# Fitting a nanobody to a trypsin-like peptidase

A serine sits beside a histidine and an aspartate at this site, the familiar catalytic arrangement of the trypsin family. The target is a trypsin-like peptidase domain-containing protein from a Chloroflexota bacterium, and the binder is a nanobody. Structures and outcomes are computed, not measured: each binding change reflects how a structure prediction model rates the variant's interface.

Target sequence: MSTLVDQLNGALSDAMESVRDALVQVQVPGRGGGAGIVWRDDGLIVTNAHVVGRGPAEVVLRDGRLLEARLVARSRRLDLAVLSVDAPGLDAAPIGDSMALRAGELVFALGHPFGVAGAVTSGVVIGLEPDGPDARRRPDGEREWLVVHMRLRPGNSGGPVLDARGRVVGISTIMAGPDMGMAVPSHVVAAFLGERVEQPQARALRI

Starting nanobody: QVQLQESGGGLVQAGGSLRLSCAASGNLDLDHGTGWYRQAPGKEREFVAAIFGETLIFYADSVKGRFTISRDNAKNTVYLQMNSLKPEDTAVYYCASGLGEYWGQGTQVTVSS

This is the structural model for those sequences.
Amino acid sequence: MSTLVDQLNGALSDAMESVRDALVQVQVPGRGGGAGIVWRDDGLIVTNAHVVGRGPAEVVLRDGRLLEARLVARSRRLDLAVLSVDAPGLDAAPIGDSMALRAGELVFALGHPFGVAGAVTSGVVIGLEPDGPDARRRPDGEREWLVVHMRLRPGNSGGPVLDARGRVVGISTIMAGPDMGMAVPSHVVAAFLGERVEQPQARALRI
Amino acid sequence: QVQLQESGGGLVQAGGSLRLSCAASGNLDLDHGTGWYRQAPGKEREFVAAIFGETLIFYADSVKGRFTISRDNAKNTVYLQMNSLKPEDTAVYYCASGLGEYWGQGTQVTVSS
Repeated sequence: MSTLVDQLNGALSDAMESVRDALVQVQVPGRGGGAGIVWRDDGLIVTNAHVVGRGPAEVVLRDGRLLEARLVARSRRLDLAVLSVDAPGLDAAPIGDSMALRAGELVFALGHPFGVAGAVTSGVVIGLEPDGPDARRRPDGEREWLVVHMRLRPGNSGGPVLDARGRVVGISTIMAGPDMGMAVPSHVVAAFLGERVEQPQARALRI
Repeated sequence: QVQLQESGGGLVQAGGSLRLSCAASGNLDLDHGTGWYRQAPGKEREFVAAIFGETLIFYADSVKGRFTISRDNAKNTVYLQMNSLKPEDTAVYYCASGLGEYWGQGTQVTVSS
């Protein structure tokens, strides 16, 4: 008979394991790498701009396939990069609504810290923080950051921050203090994708 | 390889001031975010301050009102202005970028009573 604690641990473990199929390694020759997440099963992968830089990138899928990745869109301001790979059988991560997050909600980060593939770190939401008084007026969307109480490490960069249901609510980007990290909220990622990827004439101008 | 380089440490009397600098070599931009950390002998490394995005600044409670973090993007350099220094601020100060992918080698700050 499972206890309540066993049931909670099982549900969280199952949710995290399910998302691991969408977790990728992003490798940039001569620069190192980070993590990324399969955002759409047609090959669209989200990671950080600081992970990819301007170079060619390679992606290692959960199943071990090593693929060339094309840089589709990039924003230094948002620390976002969107890569495309040509591969069958991709599992996309479910996307959550970061605007619905409340302080104190459980969150989890996935990545490859210290070479440990698919490592999970846990924490809680602190909140959403606007970045400056002009964040609402920027043409490329409002800049907000998801702030979490969580120990993020090298190798988490570009990887997902997940809610307790295993839905992506952010993309890990930077340490901001003792056990405090920043992530690009999923609503910011979605707005960036809608502007730069899902409007084909816009993509040709921004790479 | 990418390197971060701290400078500006030294010996100072209590109540005095120092300004630390963190400069990145080559192809690392500090404009996404940079933090300062410190480690006193026998203690764990602790957070001091971070600057992130365009306007987000965070301080440890122990330094609020005394330390100021700032960034000069043209020089690819982050600064930590340390005022009203106390003996308990004595430590090696490190800068870090990203999620700790890049760290400097540290600069010693010693505050005498």

Numbering is sequential along each chain, with no antibody scheme. Each trial mutates the template, meaning the best nanobody so far, and is compared with it.

## The binding loops

Trial 1 makes D29E/E54D/L99M, one mutation in each binding loop, or CDR. Binder Asp29 forms a salt bridge with target Arg76, Glu54 pairs with target Arg138 and Arg143, and Leu99 sits in a target pocket that includes Leu152, Ser157, Ile174 and Met175. Predicted binding is stronger, and this becomes the template.

Glu29 now also reaches target Arg74, while Asp54 keeps the Arg143 bridge but lies near the target's like-charged Asp131. Met99 trades Ser157 for target Pro154 and Ser172. Flexible methionine may fill the pocket better, though the mutations cannot be credited separately.

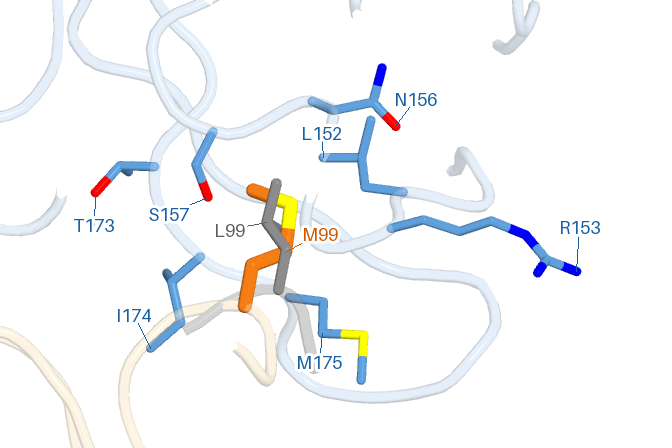
L99M, with the old side chain gray, the new one orange and target residues blue, including Leu152, Ser157 and Met175. Only one of the repeated predictions is pictured each time, with dashes for its possible hydrogen bonds; the text follows the consensus of the predictions, so the two can differ.

Trial 2 is F52Y/G98M. Binder Phe52 rests on a hydrophobic target patch around Trp145, Ile174 and Met182, while Gly98 grazes target His50 and the strand from Thr173 to Met175. Predicted binding is much weaker, and the model cannot place the nanobody reliably. A buried hydroxyl or a bulky methionine could be responsible.

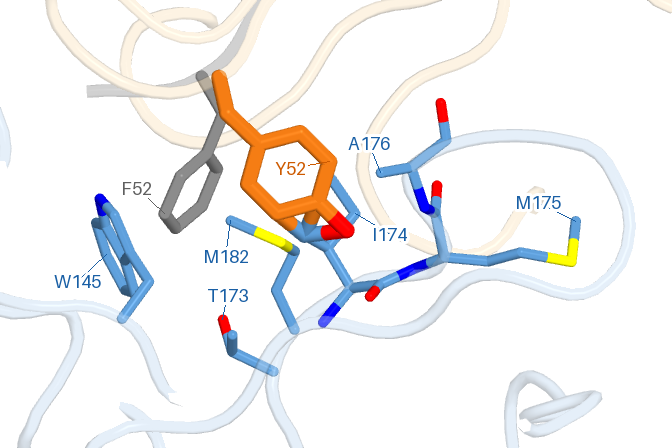
F52Y beside target Trp145, Ile174 and Met182.

In trial 3, M99S/G100R changes the binder's pocket-filling Met99 and its neighbor Gly100, which brushes target Pro154. The result is weaker predicted binding, with an uncertain pose. Serine probably leaves the pocket underfilled, although the arginine may also contribute.

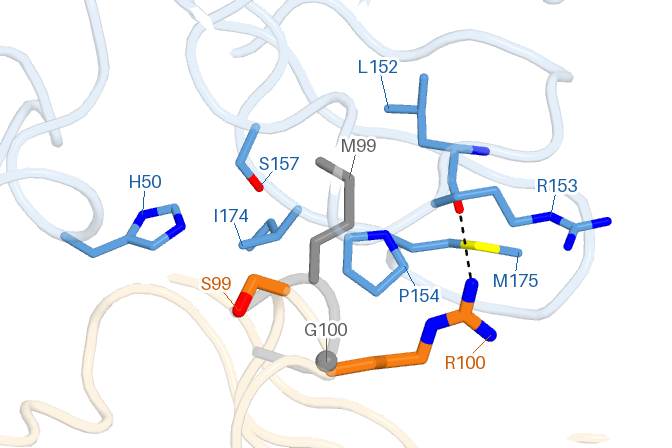
M99S/G100R with target Leu152, Arg153, Pro154 and Met175.

## Polar contacts around the site

Trial 4 combines H32D/D54E/T55V. Binder His32 lies against target His50 and Asp79, Asp54 pairs with target Arg143, and Thr55 hydrogen-bonds to target Asp131 and the Gly132 backbone. Predicted binding weakens sharply, and no dependable pose emerges. Plausibly, an aspartate is repelled by Asp79, and valine lacks the hydroxyl needed at position 55.

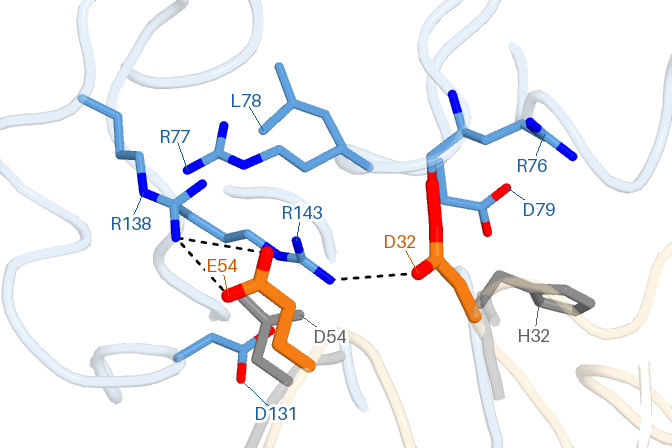
D54E and H32D among target Asp79, Asp131, Arg138 and Arg143.

Trial 5 tests E101R alone, replacing a binder glutamate that hydrogen-bonds to target His50 and Ser157. Predicted binding is far weaker. The pose is unresolved, but arginine's side chain donates hydrogen bonds where glutamate's accepts them, so it likely cannot serve the same partners.

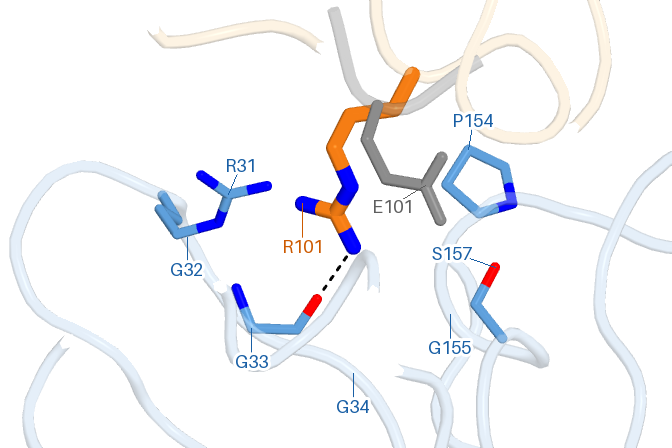
E101R near target Arg31, Pro154 and Ser157.

## The hydrophobic strand and its neighbors

Trial 6, G100F, puts a ring where the binder's glycine only skims target Pro154. Predicted binding comes out weaker. Phe100 leans on target Met175, and the binder's framework Tyr37 loses its own contact there. The ring seems to displace an existing interaction, and the loop may also miss glycine's flexibility.

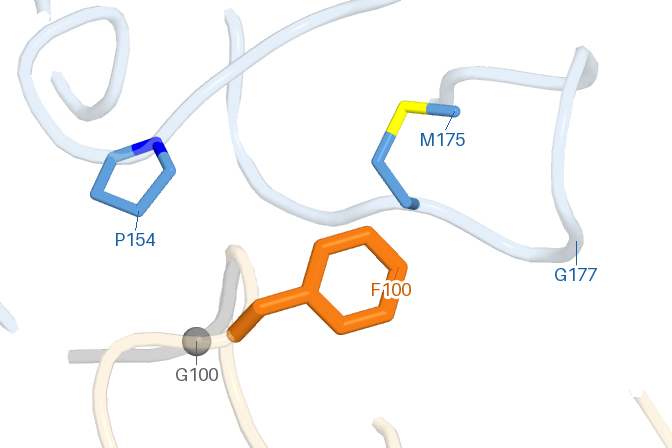
G100F with target Pro154, Met175 and Gly177.

Trial 7 makes F52I, where the binder's phenylalanine touches target Trp145, Thr173, Ile174 and Met182. This gives stronger predicted binding and is carried forward. Ile52 keeps Ile174 and Met182 and adds target Ala176, while binder His32 gains contact with Ile174. A compact, branched side chain may let the loops settle better, despite lost contacts that include Trp145.

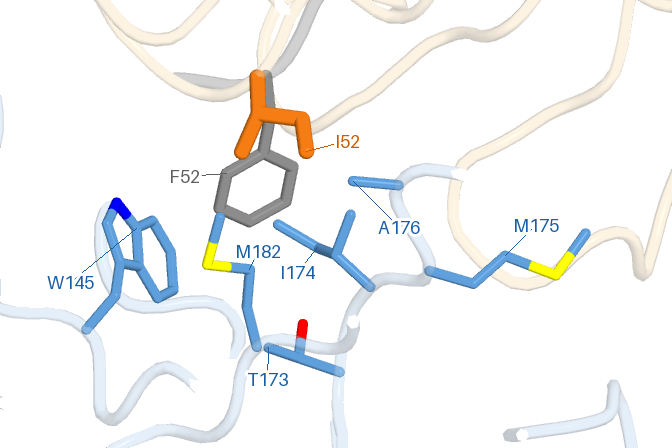
F52I with target Trp145, Ile174, Ala176 and Met182.

Trial 8 is H32L/E101R. Binder His32 now hydrogen-bonds to target Asp79 and Thr173, and Glu101 to target His50 and Ser157. The pair leaves predicted binding much weaker, without a trustworthy pose. Leucine cannot make histidine's hydrogen bonds, but E101R was damaging alone, so the cost of H32L is unknown.

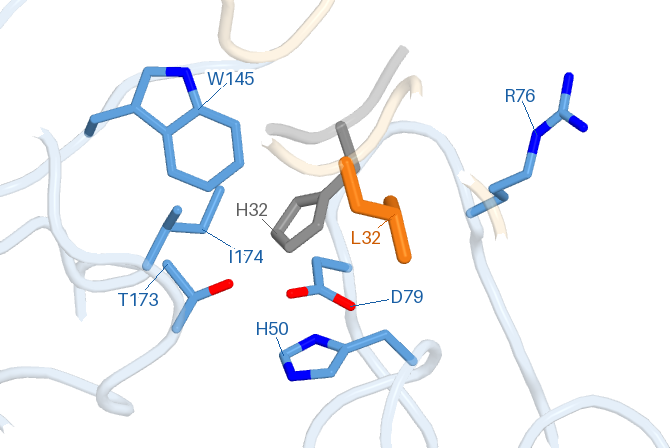
H32L among target His50, Asp79 and Thr173.

## CDR2 and the edges of the patch

In trial 9, L56G removes a binder side chain lying against target Trp145 and Met182. Predicted binding is weaker. Gly56 hardly reaches Trp145, and the nanobody shifts: its His32 leaves target Ile174 for Arg74 and Arg76, and its Ile52 loses target Ala176. Leucine apparently helps hold the binder in register.

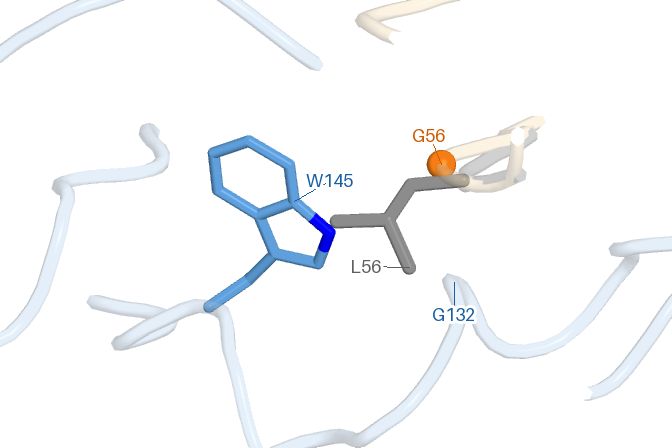
L56G near target Gly132 and Trp145, with the old binder laid onto the new pose.

Trial 10 brings D31N/L56I/G98D. Binder Asp31 pairs with target Arg76, Leu56 covers target Trp145 and Met182, and Gly98 shares a backbone hydrogen bond with target Met175. Much weaker predicted binding follows, with no reliable placement. Losing the salt bridge or reshaping position 56 could matter, but no mutation is isolated.

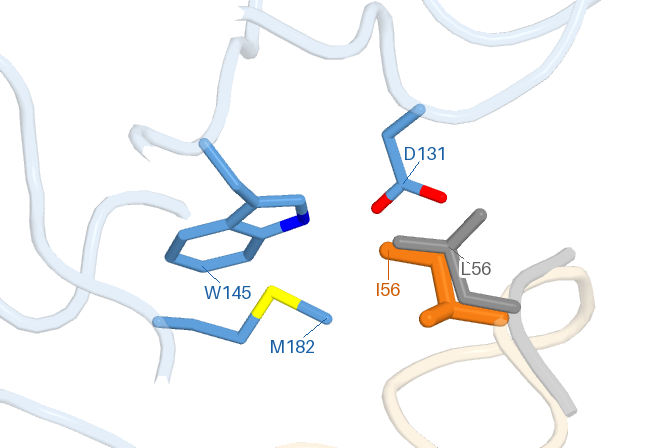
L56I with target Asp131, Trp145 and Met182, the variant laid onto the earlier design's pose.

Trial 11 makes I57T/F58L. Binder Ile57 has no persistent target contact, while Phe58 touches target Ala176, Met180 and Met182. Predicted binding grows stronger, and both mutations enter the template. Thr57 remains off the interface, Leu58 keeps Ala176 and Met180, and binder Ile52 exchanges target Ala176 for Trp145. The smaller leucine may let the patch repack, though threonine could help indirectly.

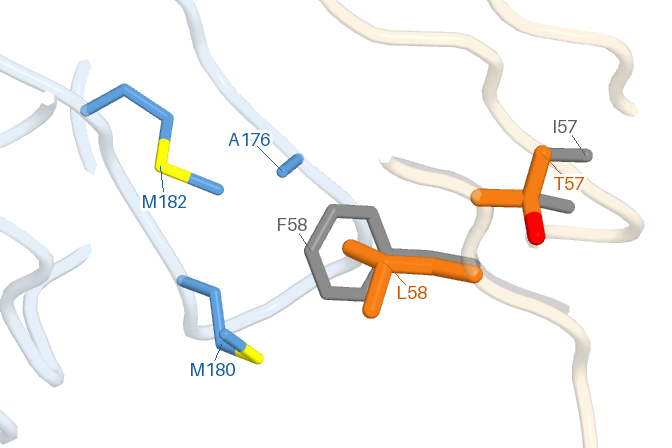
I57T/F58L with target Ala176, Met180 and Met182.

Trial 12, E29D/D54M, alters two binder acids: Glu29 pairs with target Arg76, and Asp54 currently with target Arg138 and Arg143. Predicted binding weakens. Asp29 preserves its salt bridge, whereas Met54 rests against target Arg77 and keeps the backbone hydrogen bond to target Asp131. The lost charge pairing at position 54 is the likelier cause.

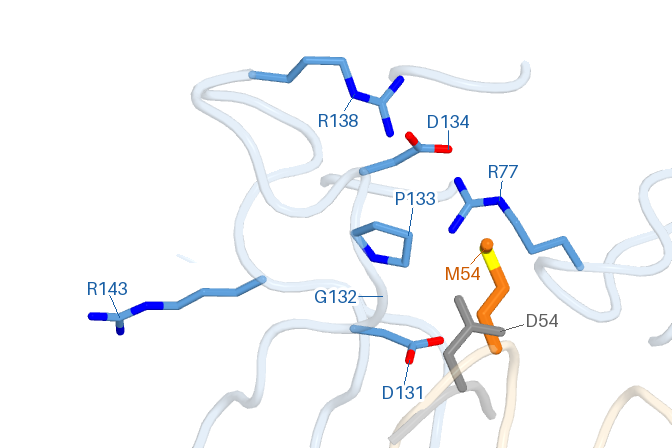
D54M among target Arg77, Asp131, Arg138 and Arg143.

Trial 13 is L30G/L58F/G98D. Binder Leu30 makes no lasting target contact, Leu58 touches target Ala176 and Met180, and Gly98 bonds to the backbone of target Met175. Predicted binding is far weaker and the pose uncertain. Glycine might loosen CDR1, and phenylalanine undoes part of trial 11, but the contacts do not settle the cause.

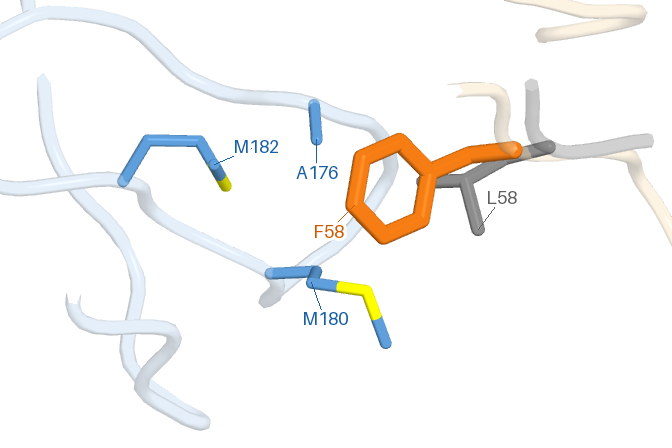
L58F beside target Ala176, Met180 and Met182.

Trial 14 combines G33P/L58F/E101R. Binder Gly33 lightly touches target Ile174, Leu58 meets target Ala176 and Met180, and Glu101 bonds to target His50 and Ser157. The variant shows much weaker predicted binding and no settled pose. E101R could account for that alone, obscuring any effect of the proline.

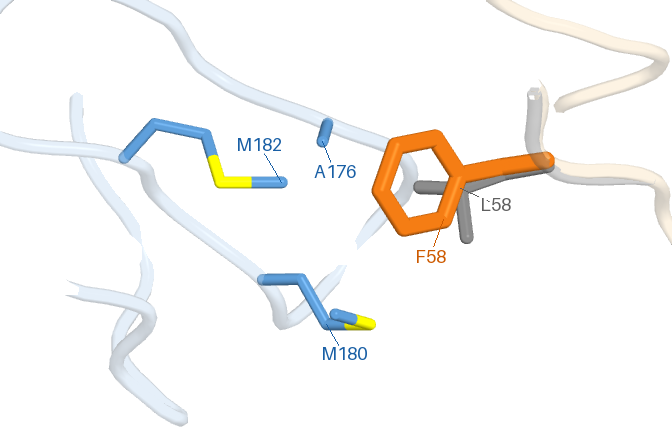
L58F with target Ala176, Met180 and Met182, the variant laid onto the earlier design's pose.

Trial 15 makes I52D/G53Q. Binder Ile52 nestles against target Trp145, Ile174 and Met182, while Gly53 skirts target Asp131, Arg143 and Trp145. Predicted binding becomes far weaker, and the model finds no convincing arrangement. Burying a charge in this patch is probably costly, and glutamine may crowd the turn.

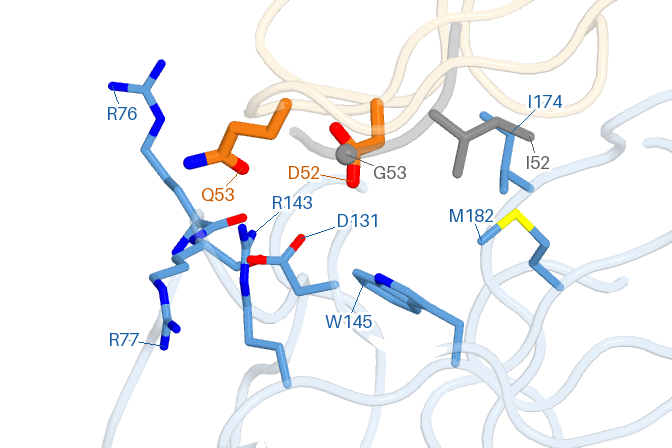
I52D/G53Q with target Asp131, Trp145, Ile174 and Met182.

## CDR3 at the histidine and serine

Trial 16 applies E101R alone to the current template, where binder Glu101 hydrogen-bonds to target His50 and Ser157 and touches Pro154. Predicted binding is much weaker. Arg101 lies against target Gly32 instead, and binder Gly98 loses its backbone bond to target Met175. New salt bridges from binder Glu29 to target Arg54 and Arg74 apparently cannot replace these central interactions.

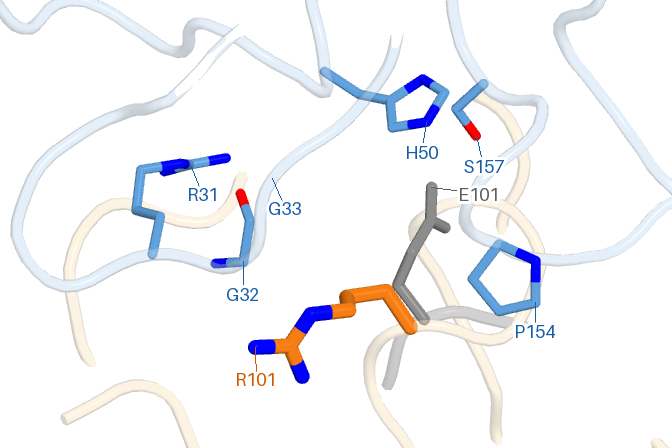
E101R with target Gly32, His50, Pro154 and Ser157.

Trial 17, E29D/E101A, shortens the binder's acid beside target Arg76 and trims the glutamate bonded to target His50 and Ser157. Predicted binding weakens greatly, leaving the pose in doubt. Since Asp29 kept its salt bridge in trial 12, the likely problem is losing Glu101, even with no positive charge in its place.

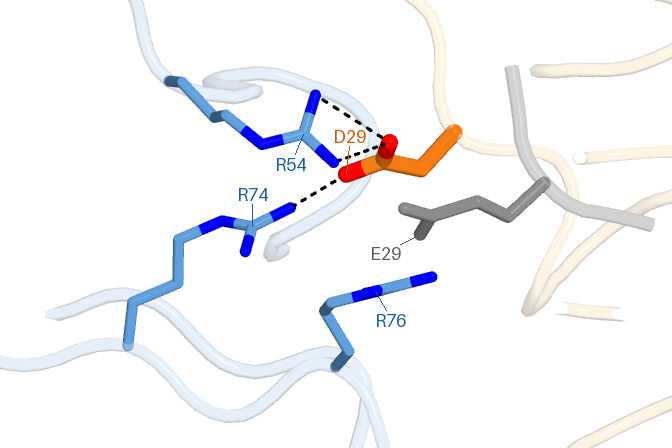
E29D near target Arg54, Arg74 and Arg76.

Trial 18 is T34V/G98D. Binder Thr34 has no consistent target contact, and Gly98 makes its backbone hydrogen bond with target Met175. Predicted binding is stronger, and both mutations are kept.

Asp98 retains that bond and rests against target His50, while binder Tyr37 regains target Met175. Val34 stays off the interface, and binder His32 loses its hydrogen bond to target Asp79. An acid may suit the neighboring histidine, or valine may steady the fold. Either way, the losses in trials 10 and 13 seem to depend on the mutations accompanying G98D.

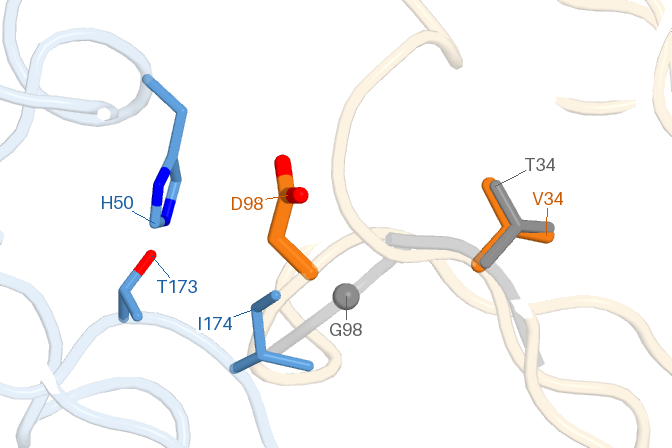
T34V/G98D with target His50, Thr173 and Ile174.

## The whole interface

The best design comes from trial 18 and carries D29E/T34V/F52I/E54D/I57T/F58L/G98D/L99M. Its predicted binding is much stronger than the starting nanobody's, and its interface is modelled with confidence.

Final sequence: QVQLQESGGGLVQAGGSLRLSCAASGNLELDHGVGWYRQAPGKEREFVAAIIGDTLTLYADSVKGRFTISRDNAKNTVYLQMNSLKPEDTAVYYCASDMGEYWGQGTQVTVSS

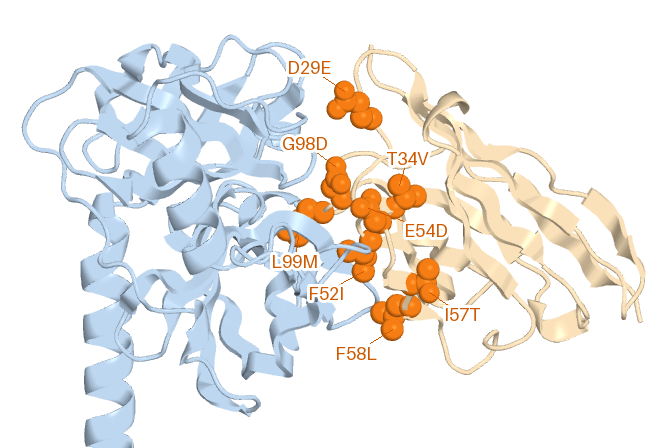
The final complex, with the target pale blue, the binder pale orange and side chains that differ from the start as orange spheres.

At the center, the predictions favor a binder glutamate at 101 for target His50 and Ser157, and a long hydrophobic side chain at 99 for the adjacent pocket. Binder position 98 pairs its backbone with target Met175 and can accept aspartate, at least alongside Val34. The binder's Tyr37 and Trp103 also cover Met175, while its His32 hydrogen-bonds to target Thr173.

On the target's hydrophobic patch, they favor aliphatic binder residues: isoleucine at 52, leucine at 56 and, less certainly, leucine at 58. Around the rim, binder acids at 29, 31 and 54 meet target arginines, and Thr55 supplies hydrogen bonds.

The predictions argue against replacing the binder's Glu101, adding bulk at 100 or stripping the side chain from 56. On the weaker evidence of combined mutations, they also disfavor a polar group at 52, a small residue at 99 and neutralizing the rim's acids.